Interviewer: The target is a DUF5063 domain-containing protein from Gammaproteobacteria: MDNDYTKLVGVVGAFCRTVDHMEDYQRLPWLQTIGAQLEEIDAEMSRLRLELACQFFILPDLDFRFAMFCRLKDFLGDWDGYPLPGDDAADPDDHSGSLADDLTDIYFELDRGLVLYRDDPADPLPAVQLWHTGYVLHWREHLHDARCHLKALLPRFA

The starting design is a 63-residue minibinder: MIYISRRRVQRVIKRILAMDPSLSTEEVLERASILLGRPLPTEFREVVKRYKEEGPDDWEIAQ

Co-folded model of the target and the binder:
């Protein structure tokens, strides 16, 4: 059981480190690395067969979240924005996506779980359950949109 | 702070309700705010109330 989560914890940690150190990379190699990590995270998350659990309120650090979004948006530049299929002409956000927004939401949820994991590495289940619940309820959509954008973007630079 | 699509917020609300239909409006809003990483506009209180009244026909949990 415990060994079933070692790969997942590893790739989550690697993704969060890649985001944390984005300025140490050139944009294209960084995006290639992020794309591979998101693919592996999606594969691992989709294999989970856990009960969903409502999380109780954990106060978000909105300043940190906004700062991370701004860092990502500045780093990504012209590669940040992409069109989305949408039906609500009155909601401009329904027709466009932002890779910085996608990655910020994914990063924030994964990092929350890493905090739980590092507090008790012998029991990874609370972290994994937090990730699984968020994946199903929210950030799988961000991951899907980000991966679709990267699949369209990266071959243009190969 | 960036705006978030109303559709994304609505989907998260529906999924929370599908997971636990017994949650109060306040509990749904709190969990949605945590998952989305931002406070929700006050209009979503009425959205949650409306979804609870309409029932779970469009609520879903991914397998």
């Amino acid at each position: 059981m415990d060994n079933d989560y070692t790969k997942l914890v590893g790739v989550v940690g690697a993704f969060c480190r890649t985001v944390d150190h984005m300025e140490d990379y050139q944009r294209l190699p960084w995006l290639q690395t992020i794309g591979a990590q998101l693919e592996e995270i999606d594969a691992e998350m989709s294999r989970l067969r856990l009960e969903l659990a409502c999380q109780f309120f954990i106060l978000p650090d909105l300043d940190f979240r906004f700062a991370m979004f701004c860092r990502l948006k500045d780093f990504l530049g012209d590669w940040d924005g992409y069109p989305l299929p949408g039906d609500d002409a009155a909601d401009p956000d329904d027709h466009s996506g932002s890779l910085a927004d996608d990655l910020t939401d994914i990063y924030f949820e994964l990092d929350r779980g890493l905090v739980l994991y590092r507090d008790d590495p012998a029991d990874p289940l609370p972290a994994v359950q937090l990730w699984h619940t968020g994946y199903v309820l929210h950030w799988r959509e961000h991951l899907h949109d980000a991966r679709c954008h990267l699949k369209a973007l990266l071959p243009r630079f190969a | 702070m960036i705006y978030i699509s109303r559709r994304r917020v609505q989907r998260v609300i529906k999924r929370i309700l599908a997971m636990d239909p017994s949650l109060s409006t306040e509990e749904v809003l709190e969990r949605a705010s945590i998952l989305l990483g931002r406070p929700l506009p006050t209009e979503f209180r009425e959205v949650v109330k409306r979804y609870k009244e309409e029932g779970p026909d469009d609520w879903e949990i991914a397998q």

How does it sit?

Designer: On the binder's first helix, R7, R8, R11 and R15 form salt bridges with the target's acidic D94, E141 and D145. The binder's M19 and its second helix cover the target's L52, C54, F56, L137 and H138. All structures and binding outcomes here are computed, not measured.

Interviewer: Binder R7 lies against target D94 and pairs with its charge. Is R7→K likely to gain or lose affinity?

Designer: Likely neither; predicted affinity holds. Lysine keeps the D94 contacts and adds a salt bridge to target D87, so either positive side chain seems to serve. The starting design stays.

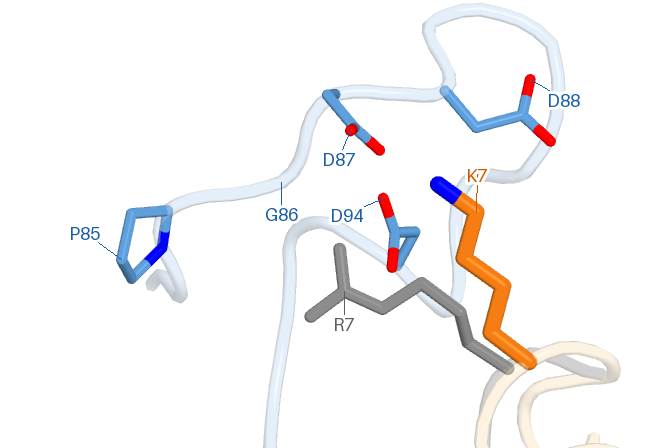
R7→K near target D87 and D94, with the old side chain gray, the new one orange and target residues blue. The close-ups each come from a single predicted structure, whose polar contacts are dashed; the description keeps to bonds found in a majority of the models.

Interviewer: Binder V12 touches target H138, R15 holds L137 and E141, and L35 meets L137 and H138. How does V12→T + R15→I + L35→Y affect the bound state?

Designer: It is predicted to be destabilised. No reliable pose emerges, and this design cannot tell us which mutation is responsible.

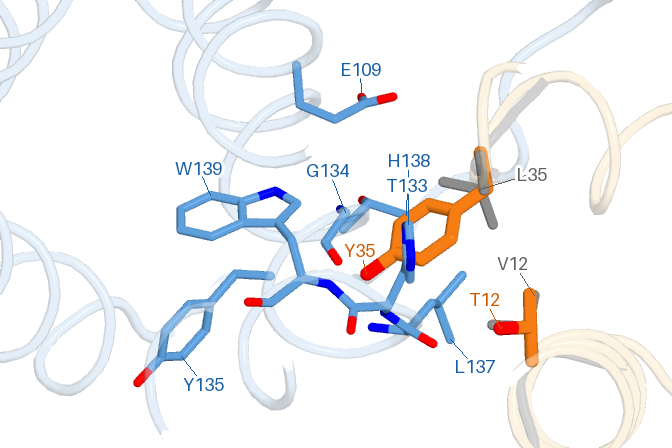
L35→Y and V12→T overlaid on the earlier pose, near target L137 and H138.

Interviewer: Binder I2, in the opening loop, touches target F69, R8 engages H142 and D145, and V12 meets H138. Would I2→F + R8→Y + V12→T disrupt binding?

Designer: No, it enhances predicted binding. F2 rests on target F66, Y8 lies against E141 and H142 while hydrogen bonding to D102 and D145, and T12 grazes L137 and H138. Tyrosine may suit this acidic patch by combining a broad ring with a hydrogen bond donor, though the credit cannot be divided here. All three mutations carry forward.

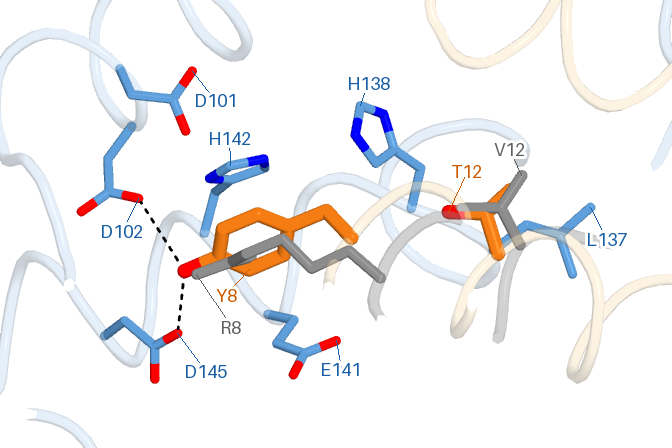
R8→Y and V12→T among target D102, H138, E141, H142 and D145.

Interviewer: Binder L35, on the second helix, leans on target L137. Could L35→Y alone boost binding?

Designer: No, it is expected to reduce binding sharply. There is no dependable pose to inspect, but tyrosine may be too bulky or polar for leucine's place.

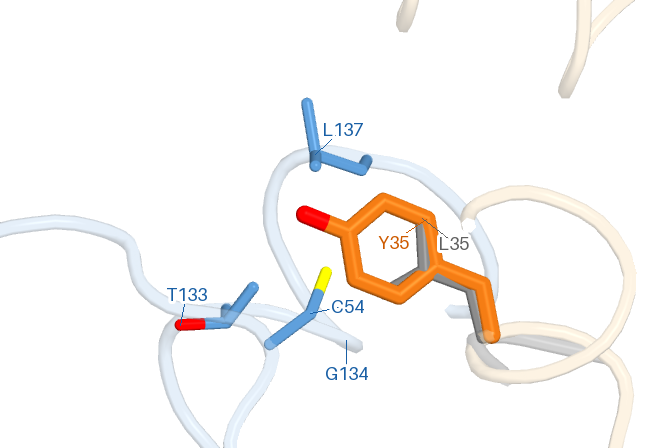
L35→Y overlaid on the earlier pose, beside target C54, G134 and L137.

Interviewer: Binder R15 holds target L137 and E141, I34 contacts F56 and R112, and loop residue L40 has no steady partner. How does R15→E + I34→A + L40→F compare with the best design so far?

Designer: It falls far short in predicted affinity, with no convincing placement. Glutamate might repel target E141 and alanine might leave F56 uncovered, but their effects are not separated.

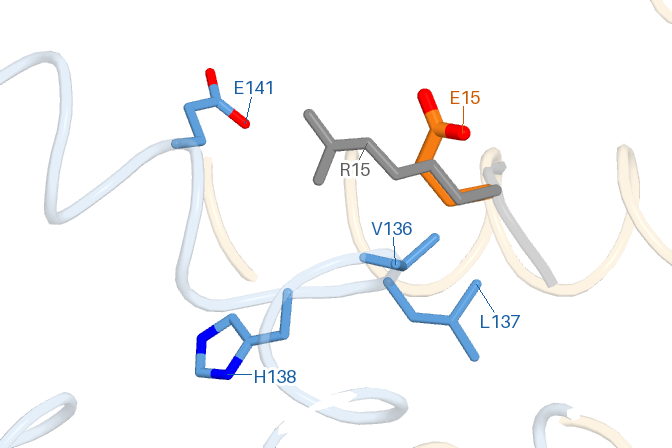
R15→E overlaid on the earlier pose, near target L137 and E141.

Interviewer: What happens with R6→H + R15→F + E30→V? Binder R6 and E30 have no lasting contacts, while R15 bonds to target E141 and the backbone of L137.

Designer: Modelled binding gets weaker, and the pose is uncertain. Phenylalanine cannot make arginine's polar contacts, a plausible cause, although the other mutations may contribute.

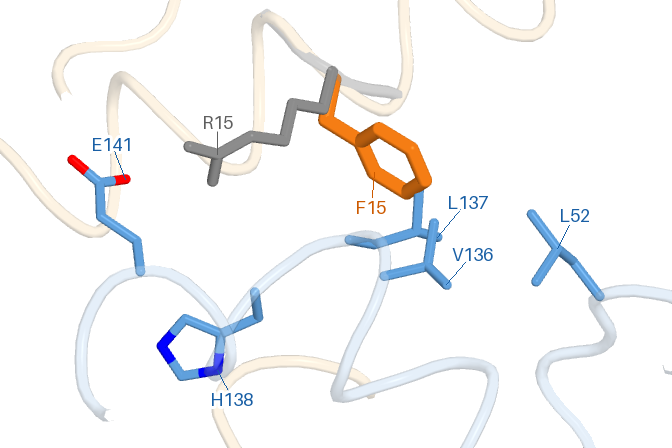
R15→F overlaid on the earlier pose, near target L52, L137 and E141.

Interviewer: In the binder's loops, F2 touches target F66 and P39 touches L62, while E30 on the second helix remains free. Is F2→Y + E30→L + P39→A likely to gain or lose affinity?

Designer: Neither, according to the prediction. Y2 keeps a ring against F66, L30 finds no steady partner, and A39 only brushes L62. These positions seem tolerant of such changes, but none is kept.

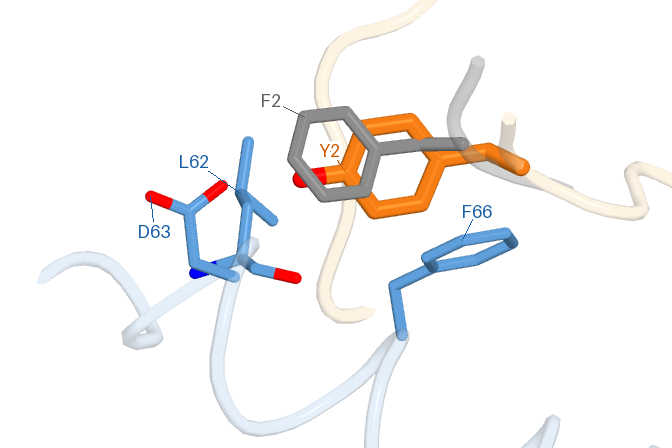
F2→Y beside target L62, D63 and F66.

Interviewer: Binder R15 lies along target L137, hydrogen bonds to its backbone and pairs with E141. How would you characterise R15→I alone?

Designer: The modelled bound state is strongly destabilised, and no trustworthy pose remains. Isoleucine is short and nonpolar, which suggests that hydrophobic contact cannot replace arginine's reach and charge.

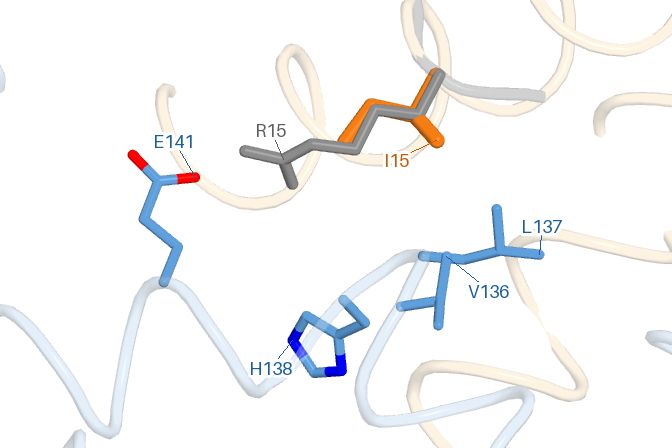
R15→I overlaid on the earlier pose, near target L137 and E141.

Interviewer: Binder R7 now touches target L84 and pairs with E141 and D145, whereas S5 and E30 lack stable contacts. Would S5→N + R7→E + E30→M disrupt binding?

Designer: Yes, predicted binding is severely disrupted, leaving no clear pose. I suspect the negative charge placed among the target's acids, though R7→E is not isolated.

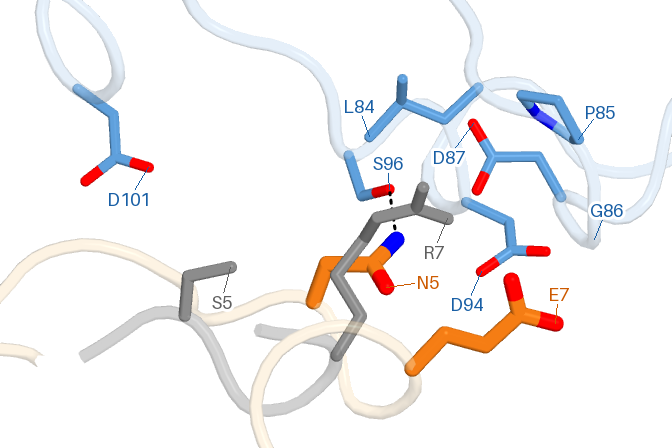
R7→E and S5→N near target L84, D87 and D94.

Interviewer: Binder S33 grazes target L59, L35 rests on L137, and loop residue G37 skims P60, L62 and R65. Could S33→W + L35→E + G37→F boost binding?

Designer: No, computed binding drops steeply, and the placement is unresolved. Burying a charge against L137 could be costly, as could crowding the end of the second helix with large rings.

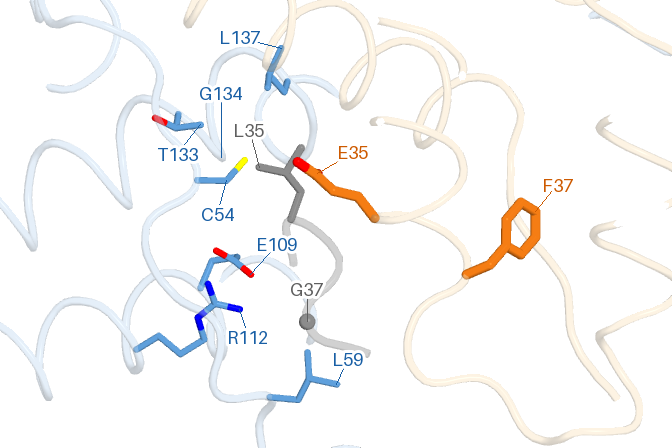
L35→E and G37→F overlaid on the earlier pose, near target L59, E109 and L137.

Interviewer: Binder R31, on the second helix, touches target C54. How does R31→I compare with the best design so far?

Designer: It outperforms it by a wide margin in predicted affinity. I31 keeps C54 and also reaches target F56. Arginine has no salt bridge here, so a branched hydrocarbon probably suits this nonpolar patch better. I31 carries forward.

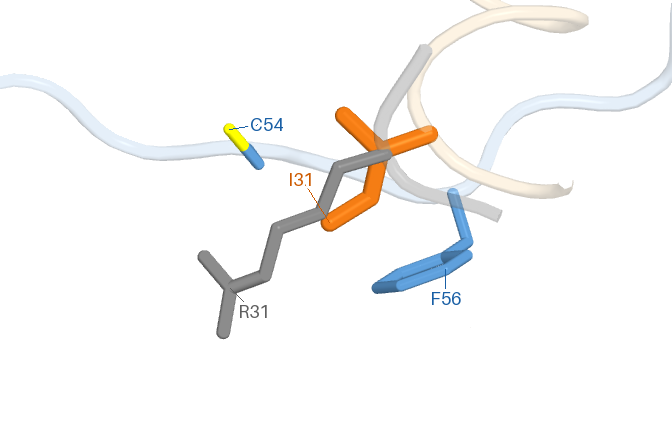
R31→I beside target C54 and F56.

Interviewer: With I31 in place, binder L35 touches target L137, and its backbone hydrogen bonds to H138. What happens with L35→Y now?

Designer: Predicted binding gets weaker. Y35 contacts target C54, T133, G134 and L137 and bonds to the backbone of Q55, but binder R7 loses its hydrogen bonds to the backbones of P85 and D94. Accommodating the ring may disturb the fit elsewhere.

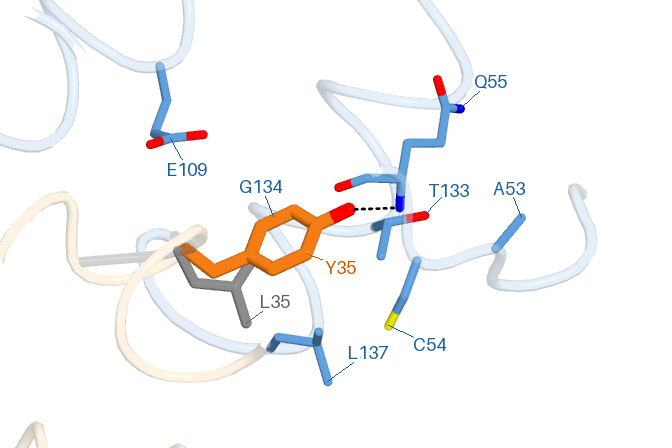
L35→Y among target C54, Q55, T133, G134 and L137.

Interviewer: Binder R15 still bonds to target E141 and the L137 backbone. Is R15→E alone likely to gain or lose affinity?

Designer: It is predicted to lose a great deal. Glutamate still lies against L137, but the salt bridge and hydrogen bond vanish. As with isoleucine, losing those polar contacts is the likely cause, perhaps with added repulsion from E141.

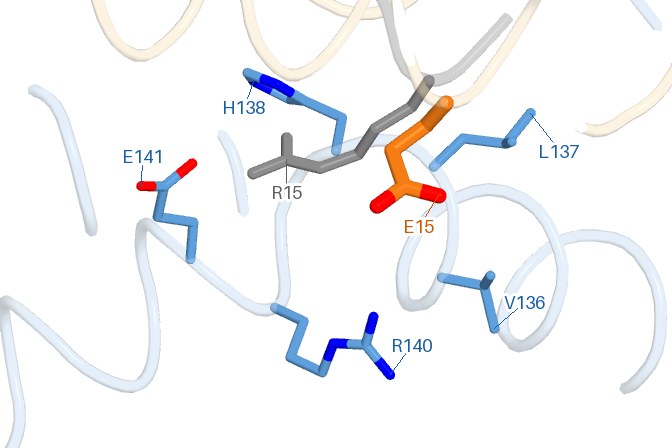
R15→E near target L137, R140 and E141.

Interviewer: Binder L36 ends the second helix, touching target H138 while its backbone bonds to R65. What does L36→Y do to the bound state?

Designer: It is destabilised in the prediction. Y36 keeps those contacts and adds a hydrogen bond to H138, but binder R7 loses contacts with L84 and the D94 backbone, and binder R38 loses its salt bridge to D105. The larger ring may nudge the binder out of position.

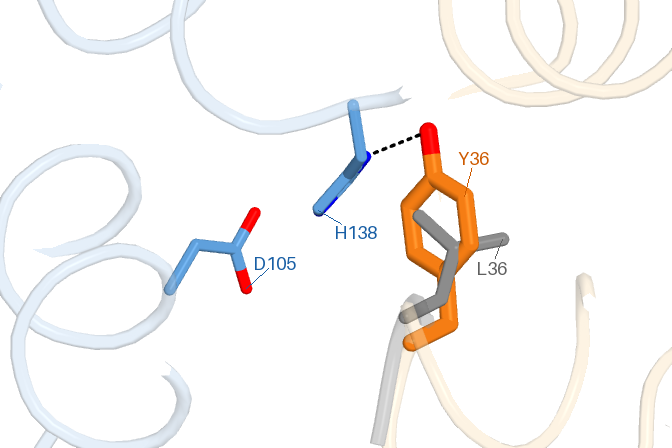
L36→Y beside target D105 and H138.

Interviewer: Would L36→Q, replacing that same leucine against target H138, disrupt binding?

Designer: No, modelled binding looks undisturbed. Q36 hydrogen bonds to H138 but gives up the packing there and the bond to target R65. Gains and losses seem to cancel, and leucine stays.

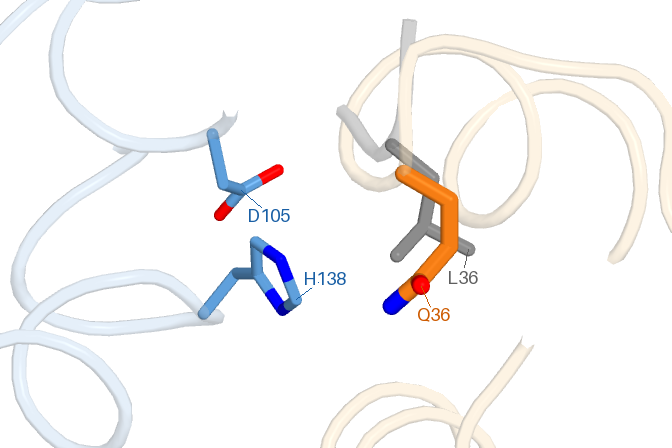
L36→Q beside target D105 and H138.

Interviewer: Binder T12, on the first helix, only brushes target L137 and H138. Could reverting it with T12→V boost binding?

Designer: No, it is expected to reduce binding greatly. Valine makes similarly light contact, but the pose shifts: binder Y3 and S5 meet target D93 and D94, while R7 loses its hold on L84 and the nearby backbone. The two side chains are similar in size, so threonine's hydroxyl probably matters, though its contacts here don't explain why.

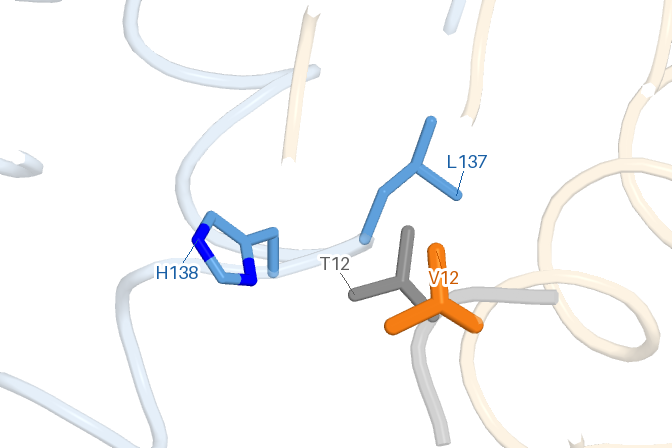
T12→V beside target L137 and H138.

Interviewer: Binder M1 grazes target F66, R7 engages L84, P85, D94, E141 and D145, and L35 meets L137 and H138. How does M1→L + R7→E + L35→M compare with the best design so far?

Designer: Its predicted affinity falls far short, with no credible pose. Charge reversal at position 7 is again a suspect, but again it comes with other mutations.

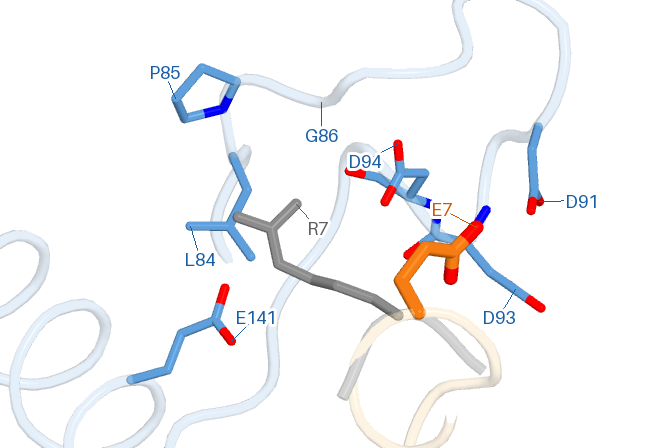
R7→E overlaid on the earlier pose, near target L84, D94 and E141.

Interviewer: Binder L36 rests on target H138, with its backbone bonded to R65. What happens if we go with L36→V?

Designer: Predicted binding improves. V36 keeps the R65 bond and withdraws from H138, which now hydrogen bonds to binder T12. That bond also appears in designs that do not improve, so it cannot be the whole explanation. A smaller side chain may simply fit better, consistent with glutamine's tie and tyrosine's loss. V36 is kept.

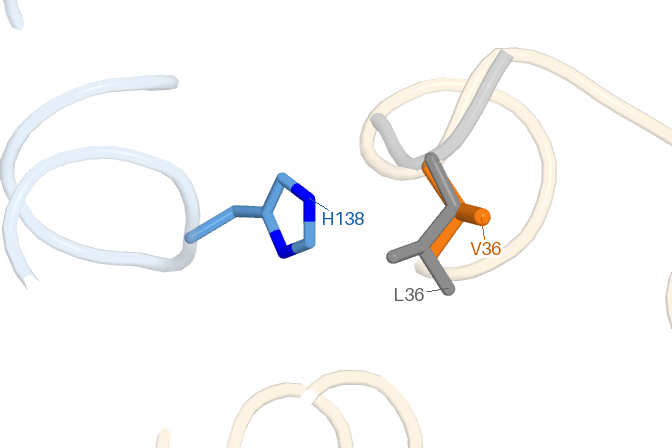
L36→V beside target H138.

Interviewer: Which design is best overall?

Designer: The one carrying I2→F + R8→Y + V12→T + R31→I + L36→V. It is predicted to bind far better than the start, with a confidently modelled interface. Its sequence is: MFYISRRYVQRTIKRILAMDPSLSTEEVLEIASILVGRPLPTEFREVVKRYKEEGPDDWEIAQ

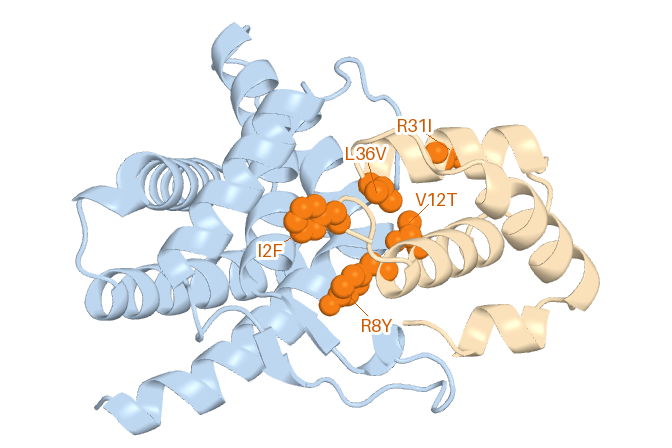
The final complex, with the target pale blue, the binder pale orange and side chains that differ from the start as orange spheres.

Interviewer: What does this target want from a binder?

Designer: The predictions favor a positively charged first helix, with binder R7, R11 and R15 facing the acidic surface around target D94, E141 and D145. The case for arginine is clearest at 15, while lysine also serves at 7 in the starting design. They favor threonine at 12, beside target H138. Binder Y8 against H142 and F2 against F66 and F69 fit well, though neither is assessed alone.

On the nonpolar side, they favor binder M19, I31, I34 and L35 covering target L52, C54, F56 and L137, with a compact valine at 36. They disfavor replacing binder R15, removing the hydroxyl at 12, putting tyrosine at 35 or 36 and, less certainly, placing an acid at 7. Extra contacts at one position do not ensure better predicted binding when others are lost elsewhere.